User: The target is Glycosyl transferase family 28 C-terminal domain-containing protein, from Bacteria.

Target sequence: MIFVVLGTHELPFTRLLREVEKQIISGNIKEEVIVQQGHTPYESPHMNMMTFTSYEEMERLYREASMIITHGGTGSITTGAKMGKKMIAAPRLMKYGEHNDDHQLEIVQQFEKTGHILAWYENEDFSEVLKKAKQFEPVPFVSGNDEIISIVRSFIDKHA

Starting minibinder: SFKDLLKKIPYLMYENGFTIVEAIDSMEDIFELLKSKGFKVSEEDVKLFFKFLKYIIEEQKKR

Model: All structures and outcomes here are computed, from predictions assessed at the binding interface, and none is measured.

User: Does changing the binder's aspartate 29 to valine and leucine 33 to tryptophan, in helix 2, make it a weaker binder?

Model: Yes, it is predicted to be far weaker, and no reliable bound structure emerges. Asp29 originally hydrogen-bonds to target Asn145, while Leu33 rests on target Val152, Arg153 and Ile156. Valine cannot make that bond and tryptophan may be too bulky, but this trial cannot separate the two.

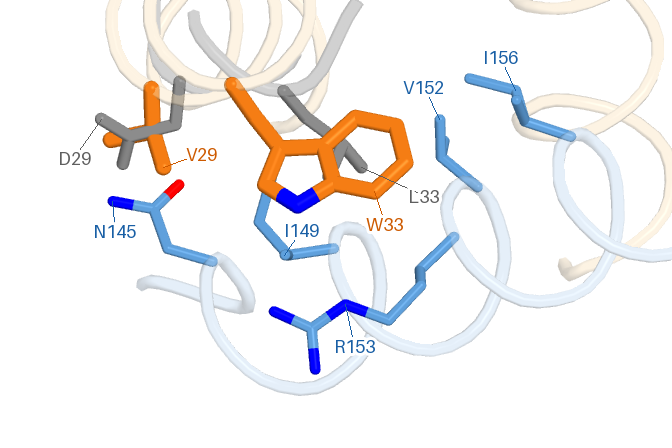
Aspartate 29 to valine and leucine 33 to tryptophan near target Asn145, Val152 and Ile156, with old side chains gray, new ones orange and target residues blue. Dashes in these pictures mark polar contacts in a single prediction; the text goes by what most predictions agree on, which may be fewer bonds.

User: True or false: changing methionine 13 to isoleucine in helix 1 and valine 46 to tyrosine in helix 3 would favor binding.

Model: True in the predictions, so this becomes the baseline. Ile13 keeps methionine's contact with target Ile148 and adds Val152, perhaps fitting that hydrophobic surface better. Tyr46 grazes target His103, where valine had no lasting contact. Either could help, despite binder Glu58 losing its hydrogen bond to target Gln110.

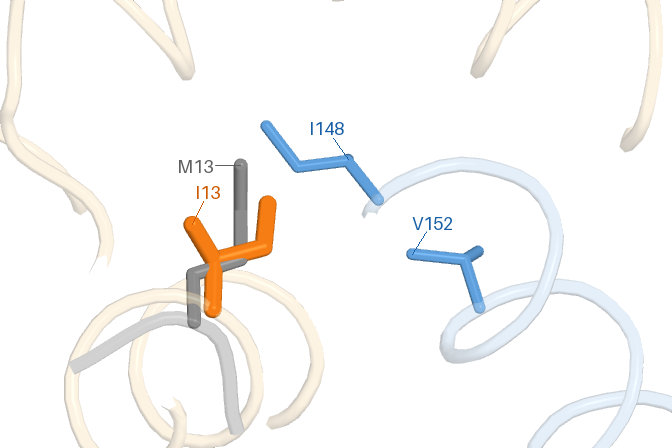
Methionine 13 to isoleucine beside target Ile148 and Val152.

User: Statement: isoleucine 13 to valine, with valine 21 to alanine and aspartate 25 to glutamine in helix 2, would impair recognition. True?

Model: True, predicted recognition is severely impaired, leaving no trustworthy pose. In the baseline, Val21 lies against target Gln110, Phe111, Thr114 and Phe141, and Asp25 forms a salt bridge with target Lys82. Shrinking two hydrophobic side chains while removing that charge probably costs too much.

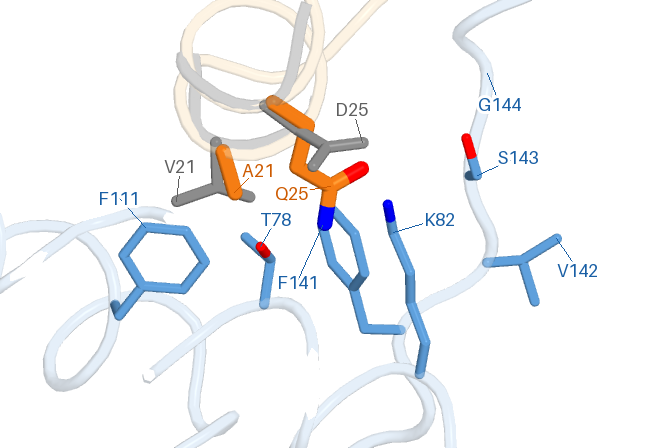
Aspartate 25 to glutamine and valine 21 to alanine, overlaid on the earlier pose near target Lys82, Phe111 and Phe141.

User: Is serine 26 to tryptophan, in helix 2, tolerated without loss of affinity?

Model: No, predicted affinity falls sharply and the pose becomes uncertain. Ser26 hydrogen-bonds to target Asn145 and nestles against target Ile148. As the only replacement, it suggests this spot needs a small polar side chain.

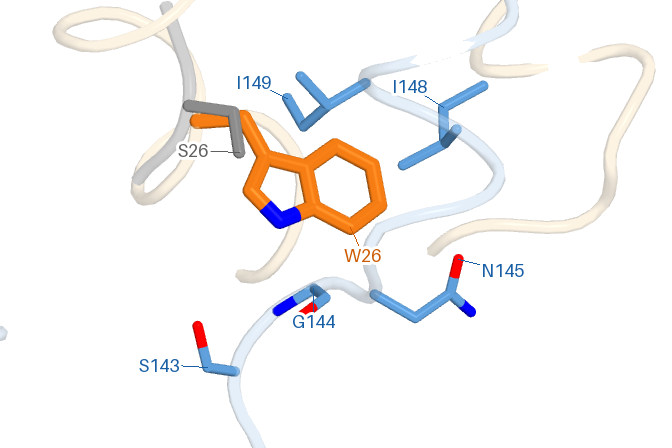
Serine 26 to tryptophan beside target Asn145 and Ile148.

User: With lysine 8 to arginine and leucine 12 to phenylalanine in helix 1, plus phenylalanine 39 to tyrosine in a loop, would the binder lose grip?

Model: Yes, its modelled grip loosens. Positions 8 and 12 still meet target Phe155, 12 keeps target Ile151, and 39 remains peripheral. Binder Lys37 stops packing against target Ile156, but helix 3 gains contacts, so the cause is unclear.

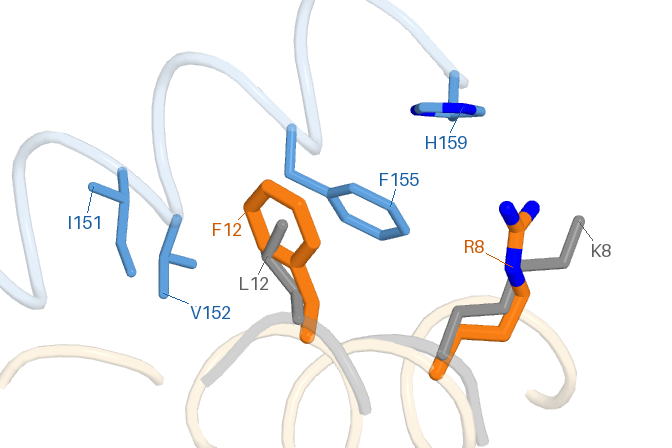
Leucine 12 to phenylalanine and lysine 8 to arginine near target Ile151 and Phe155.

User: Do isoleucine 13 to alanine, aspartate 25 to serine and, in helix 3, lysine 47 to tyrosine make a better binder?

Model: No, a far worse one by prediction. Ala13 no longer reaches target Ile148 or Val152, and Ser25 loses the salt bridge to target Lys82. Tyr47 trades a salt bridge with target Asp101 for contact with His103. The lost packing and charge pairs plausibly add up.

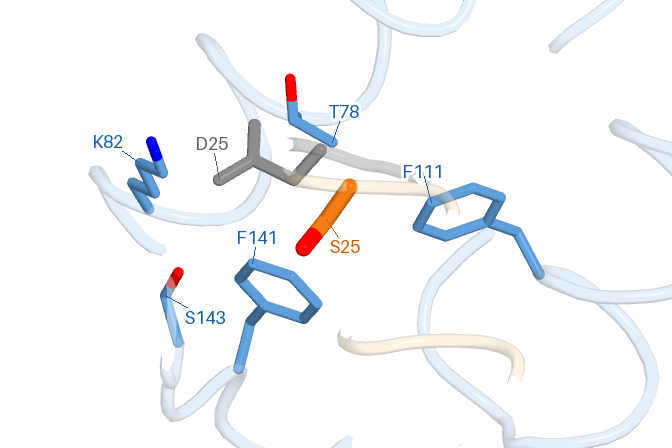
Aspartate 25 to serine near target Thr78, Lys82 and Phe141.

User: Do asparagine 16 to methionine in helix 1, isoleucine 24 to phenylalanine in helix 2 and aspartate 25 to serine weaken binding?

Model: Yes, greatly, according to the predictions, which find no convincing pose. In the baseline, Asn16 touches target Ile151, and Ile24 fits among target Thr74, Ile107, Gln110 and Phe111. A ring may crowd that space, while serine again removes the charge facing target Lys82.

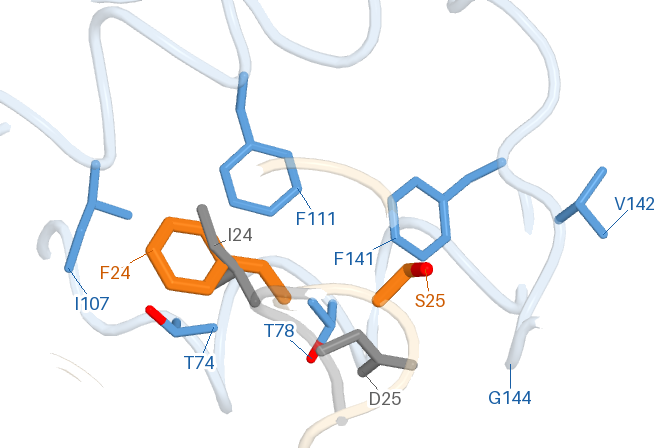
Aspartate 25 to serine and isoleucine 24 to phenylalanine near target Thr78, Ile107 and Phe111.

User: True or false: lysine 8 to isoleucine, with isoleucine 20 to threonine and glutamate 22 to threonine in helix 2, would favor binding.

Model: False; they are predicted to disfavor it. Ile8 keeps target Phe155 and Thr22 settles against target Phe141, but Thr20 only brushes target Gln110, which isoleucine pressed against. Helix 1 also loses contacts with target Ile151, Val152 and Phe155, which may explain the decline.

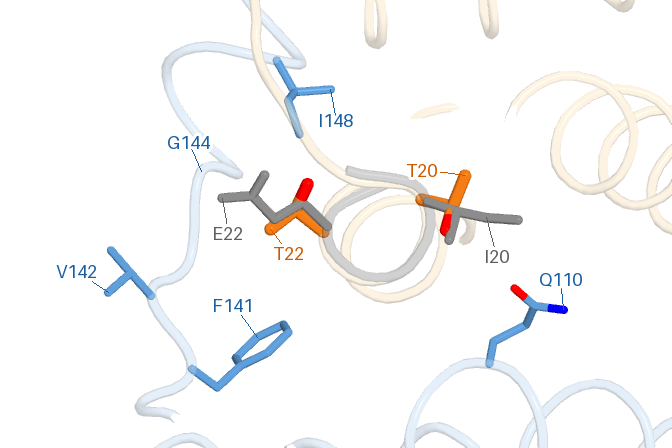
Glutamate 22 to threonine and isoleucine 20 to threonine near target Phe141 and Gln110.

User: Statement: glutamate 22 to glutamine would impair recognition. True?

Model: Not true; predicted recognition improves, and this becomes the baseline. Glutamate only skims the target's loop, whereas Gln22 rests on target Phe141 and hydrogen-bonds to the backbone of Val142. Its amide can donate a hydrogen bond, unlike a carboxylate, which probably outweighs binder Ile13 slipping off target Val152.

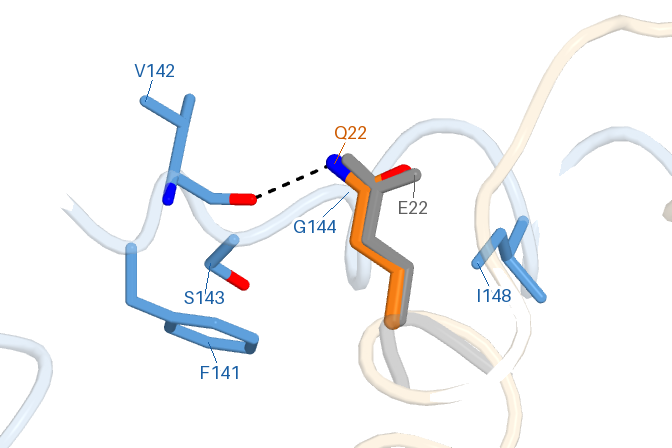
Glutamate 22 to glutamine beside target Phe141 and Val142.

User: Are phenylalanine 18 to leucine, in the loop after helix 1, and phenylalanine 50 to tyrosine, in helix 3, tolerated without loss of affinity?

Model: Yes, predicted affinity is about unchanged, and the baseline stays. Leu18 keeps target Glu147 and Ile148 but loses Gly144 and Ile151. Tyr50 keeps target Glu106 and Ile107 but loses His103. Those lost contacts appear dispensable here.

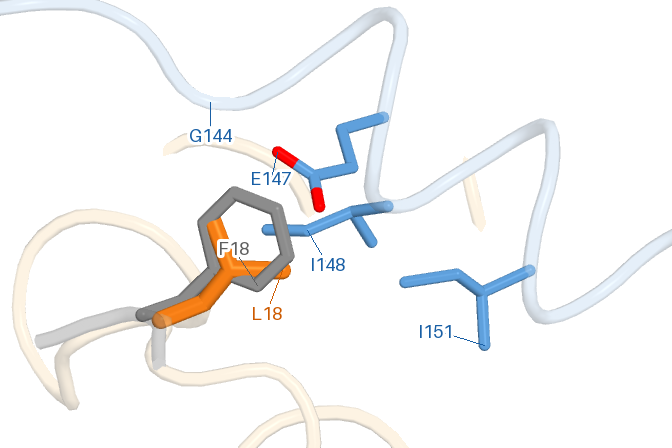
Phenylalanine 18 to leucine near target Glu147, Ile148 and Ile151.

User: With phenylalanine 18 to arginine, aspartate 29 to asparagine and tyrosine 46 to phenylalanine, would the binder lose grip?

Model: Yes, its computed grip loosens. Arg18 touches the same target residues as leucine did, Asn29 preserves the hydrogen bond to target Asn145, and Phe46 loses a faint contact with target His103. These contacts explain little, though a charge beside target Ile148 may be unfavorable.

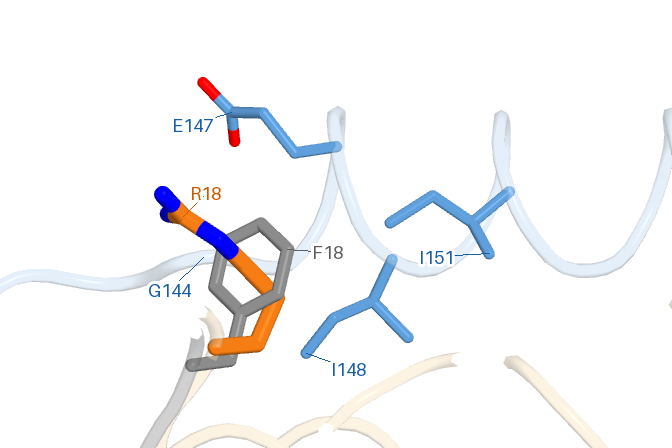
Phenylalanine 18 to arginine near target Glu147 and Ile148.

User: Do tyrosine 14 to isoleucine in helix 1, aspartate 25 to glutamate and lysine 51 to asparagine in helix 3 make a better binder?

Model: Yes, in the predictions, and all three enter the baseline. The longer Glu25 keeps the salt bridge to target Lys82 and hydrogen-bonds to target Ser143 instead of Thr78. Position 14 has no stable contact either way, and Asn51 just reaches target Glu106. Binder Ile13 and Ile30 pick up target Val152, while binder Lys47 loses its salt bridge. Glu25 is a plausible contributor, but is not tested alone.

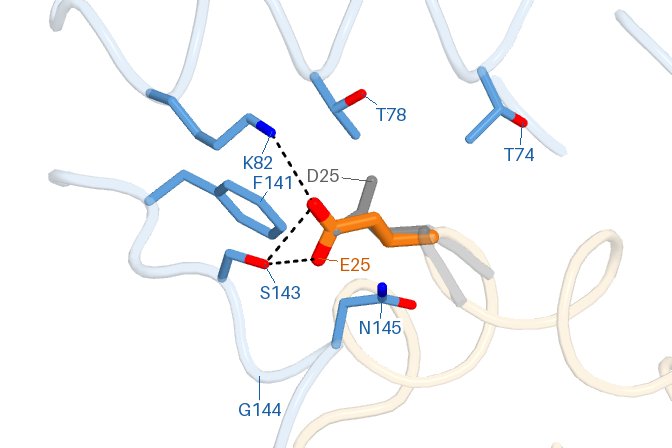
Aspartate 25 to glutamate near target Thr78, Lys82 and Ser143.

User: Do alanine 23 to valine, leucine 33 to lysine and leucine 34 to phenylalanine, all in helix 2, weaken binding?

Model: Yes, predicted binding is weaker. Positions 23 and 34 keep their contacts with target Ile148 and Ile156, respectively. Lys33 gives up leucine's packing, meets target Ile149 instead, and brings positive charge close to target Arg153, a likely source of repulsion.

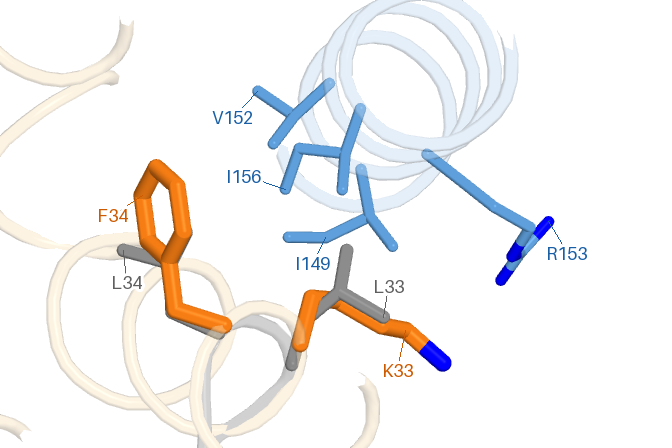
Leucine 33 to lysine and leucine 34 to phenylalanine near target Arg153 and Ile156.

User: True or false: relative to the baseline, lysine 61 to glutamate, in helix 3, would favor binding.

Model: False; predicted binding is essentially unaffected, so it is not kept. Glu61 forms a salt bridge with target Lys113, where lysine had no lasting contact. Near the binder's end, exposure to water may make that pair worth little.

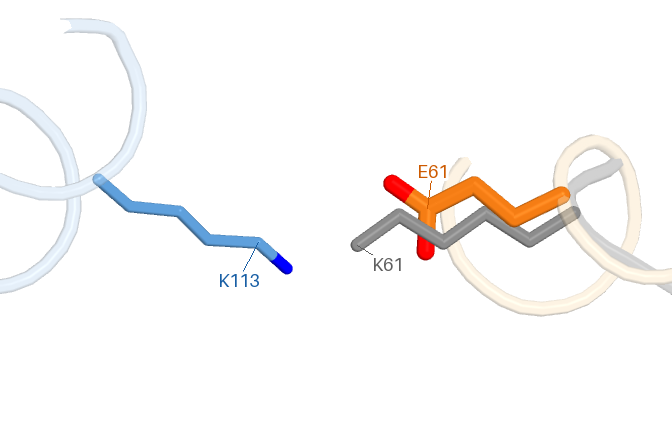
Lysine 61 to glutamate beside target Lys113.

User: Statement: methionine 27 to leucine, in helix 2, together with lysine 61 to glutamate would impair recognition. True?

Model: Not true; modelled recognition holds about steady, and the baseline stands. Glu61 again pairs with target Lys113, and neither side chain at 27 consistently touches the target.

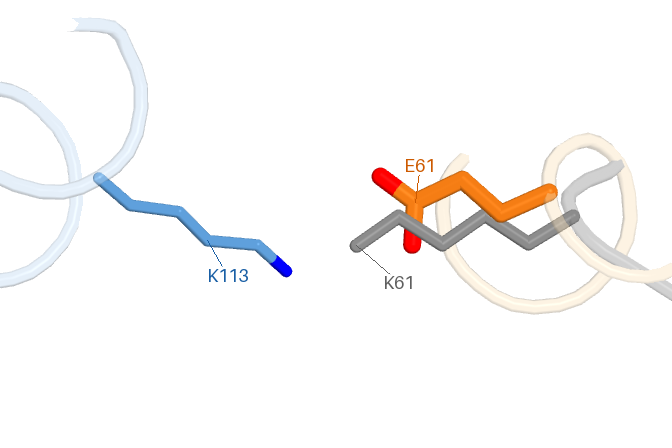
Lysine 61 to glutamate with target Lys113.

User: Is glutamine 60 to lysine, in helix 3, tolerated without loss of affinity?

Model: Yes, expected affinity is about the same, so the baseline remains. Neither residue engages the target, which probably makes the added charge unimportant.

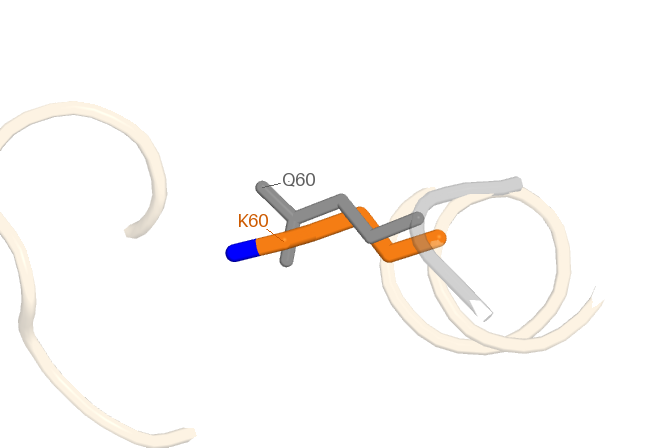
Glutamine 60 to lysine, with no target residue close enough to draw.

User: With lysine 8 to glutamine, glutamine 22 to valine and alanine 23 to glycine, would the binder lose grip?

Model: Yes, its predicted grip loosens greatly and the pose shifts. Val22 touches target Thr78 and Phe141 but cannot hydrogen-bond to Val142. Gln8 hardly reaches target Phe155, and binder Ile9 and Ile13 lose hydrophobic contacts. Glycine may also destabilize helix 2.

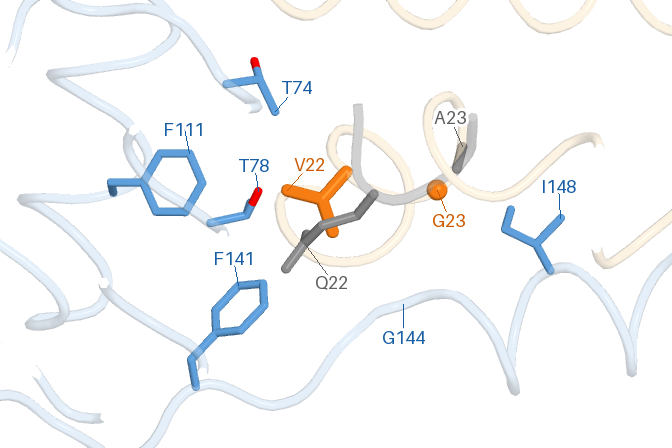
Glutamine 22 to valine and alanine 23 to glycine near target Thr78, Phe141 and Ile148, with the old binder overlaid on the new pose.

User: Which design is best overall?

Model: The baseline carrying Ile13, Ile14, Gln22, Glu25, Tyr46 and Asn51 has a confidently modelled interface and is predicted to bind far better than the start.

Final sequence: SFKDLLKKIPYLIIENGFTIVQAIESMEDIFELLKSKGFKVSEEDYKLFFNFLKYIIEEQKKR

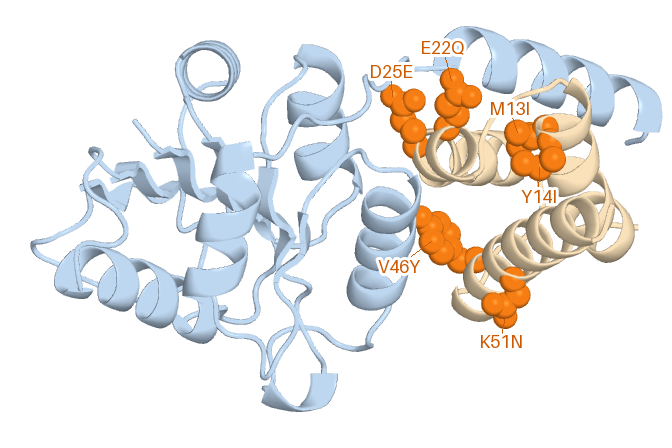
The whole final complex, with the target pale blue, the binder pale orange and side chains that differ from the start as orange spheres.

User: What does this target want from a binder?

Model: The predictions favor hydrophobic side chains at binder positions 9, 12, 13, 18, 30, 33 and 34, covering the target helix bearing Ile148, Ile151, Val152, Phe155 and Ile156. Binder Val21 and Ile24 cover a second patch around target Ile107, Gln110, Phe111 and Phe141.

Between these patches, they favor specific polar partners: binder Gln22 for the backbone of target Val142, an acidic residue at 25 for target Lys82, and binder Ser26 and Asp29 for target Asn145.

The clearest thing to avoid is bulk at binder position 26. Combined replacements also argue, less directly, against shrinking 13 or 21, neutralizing 25, and putting tryptophan or positive charge at 33. Changing the charge at 60 or 61 brings no predicted gain.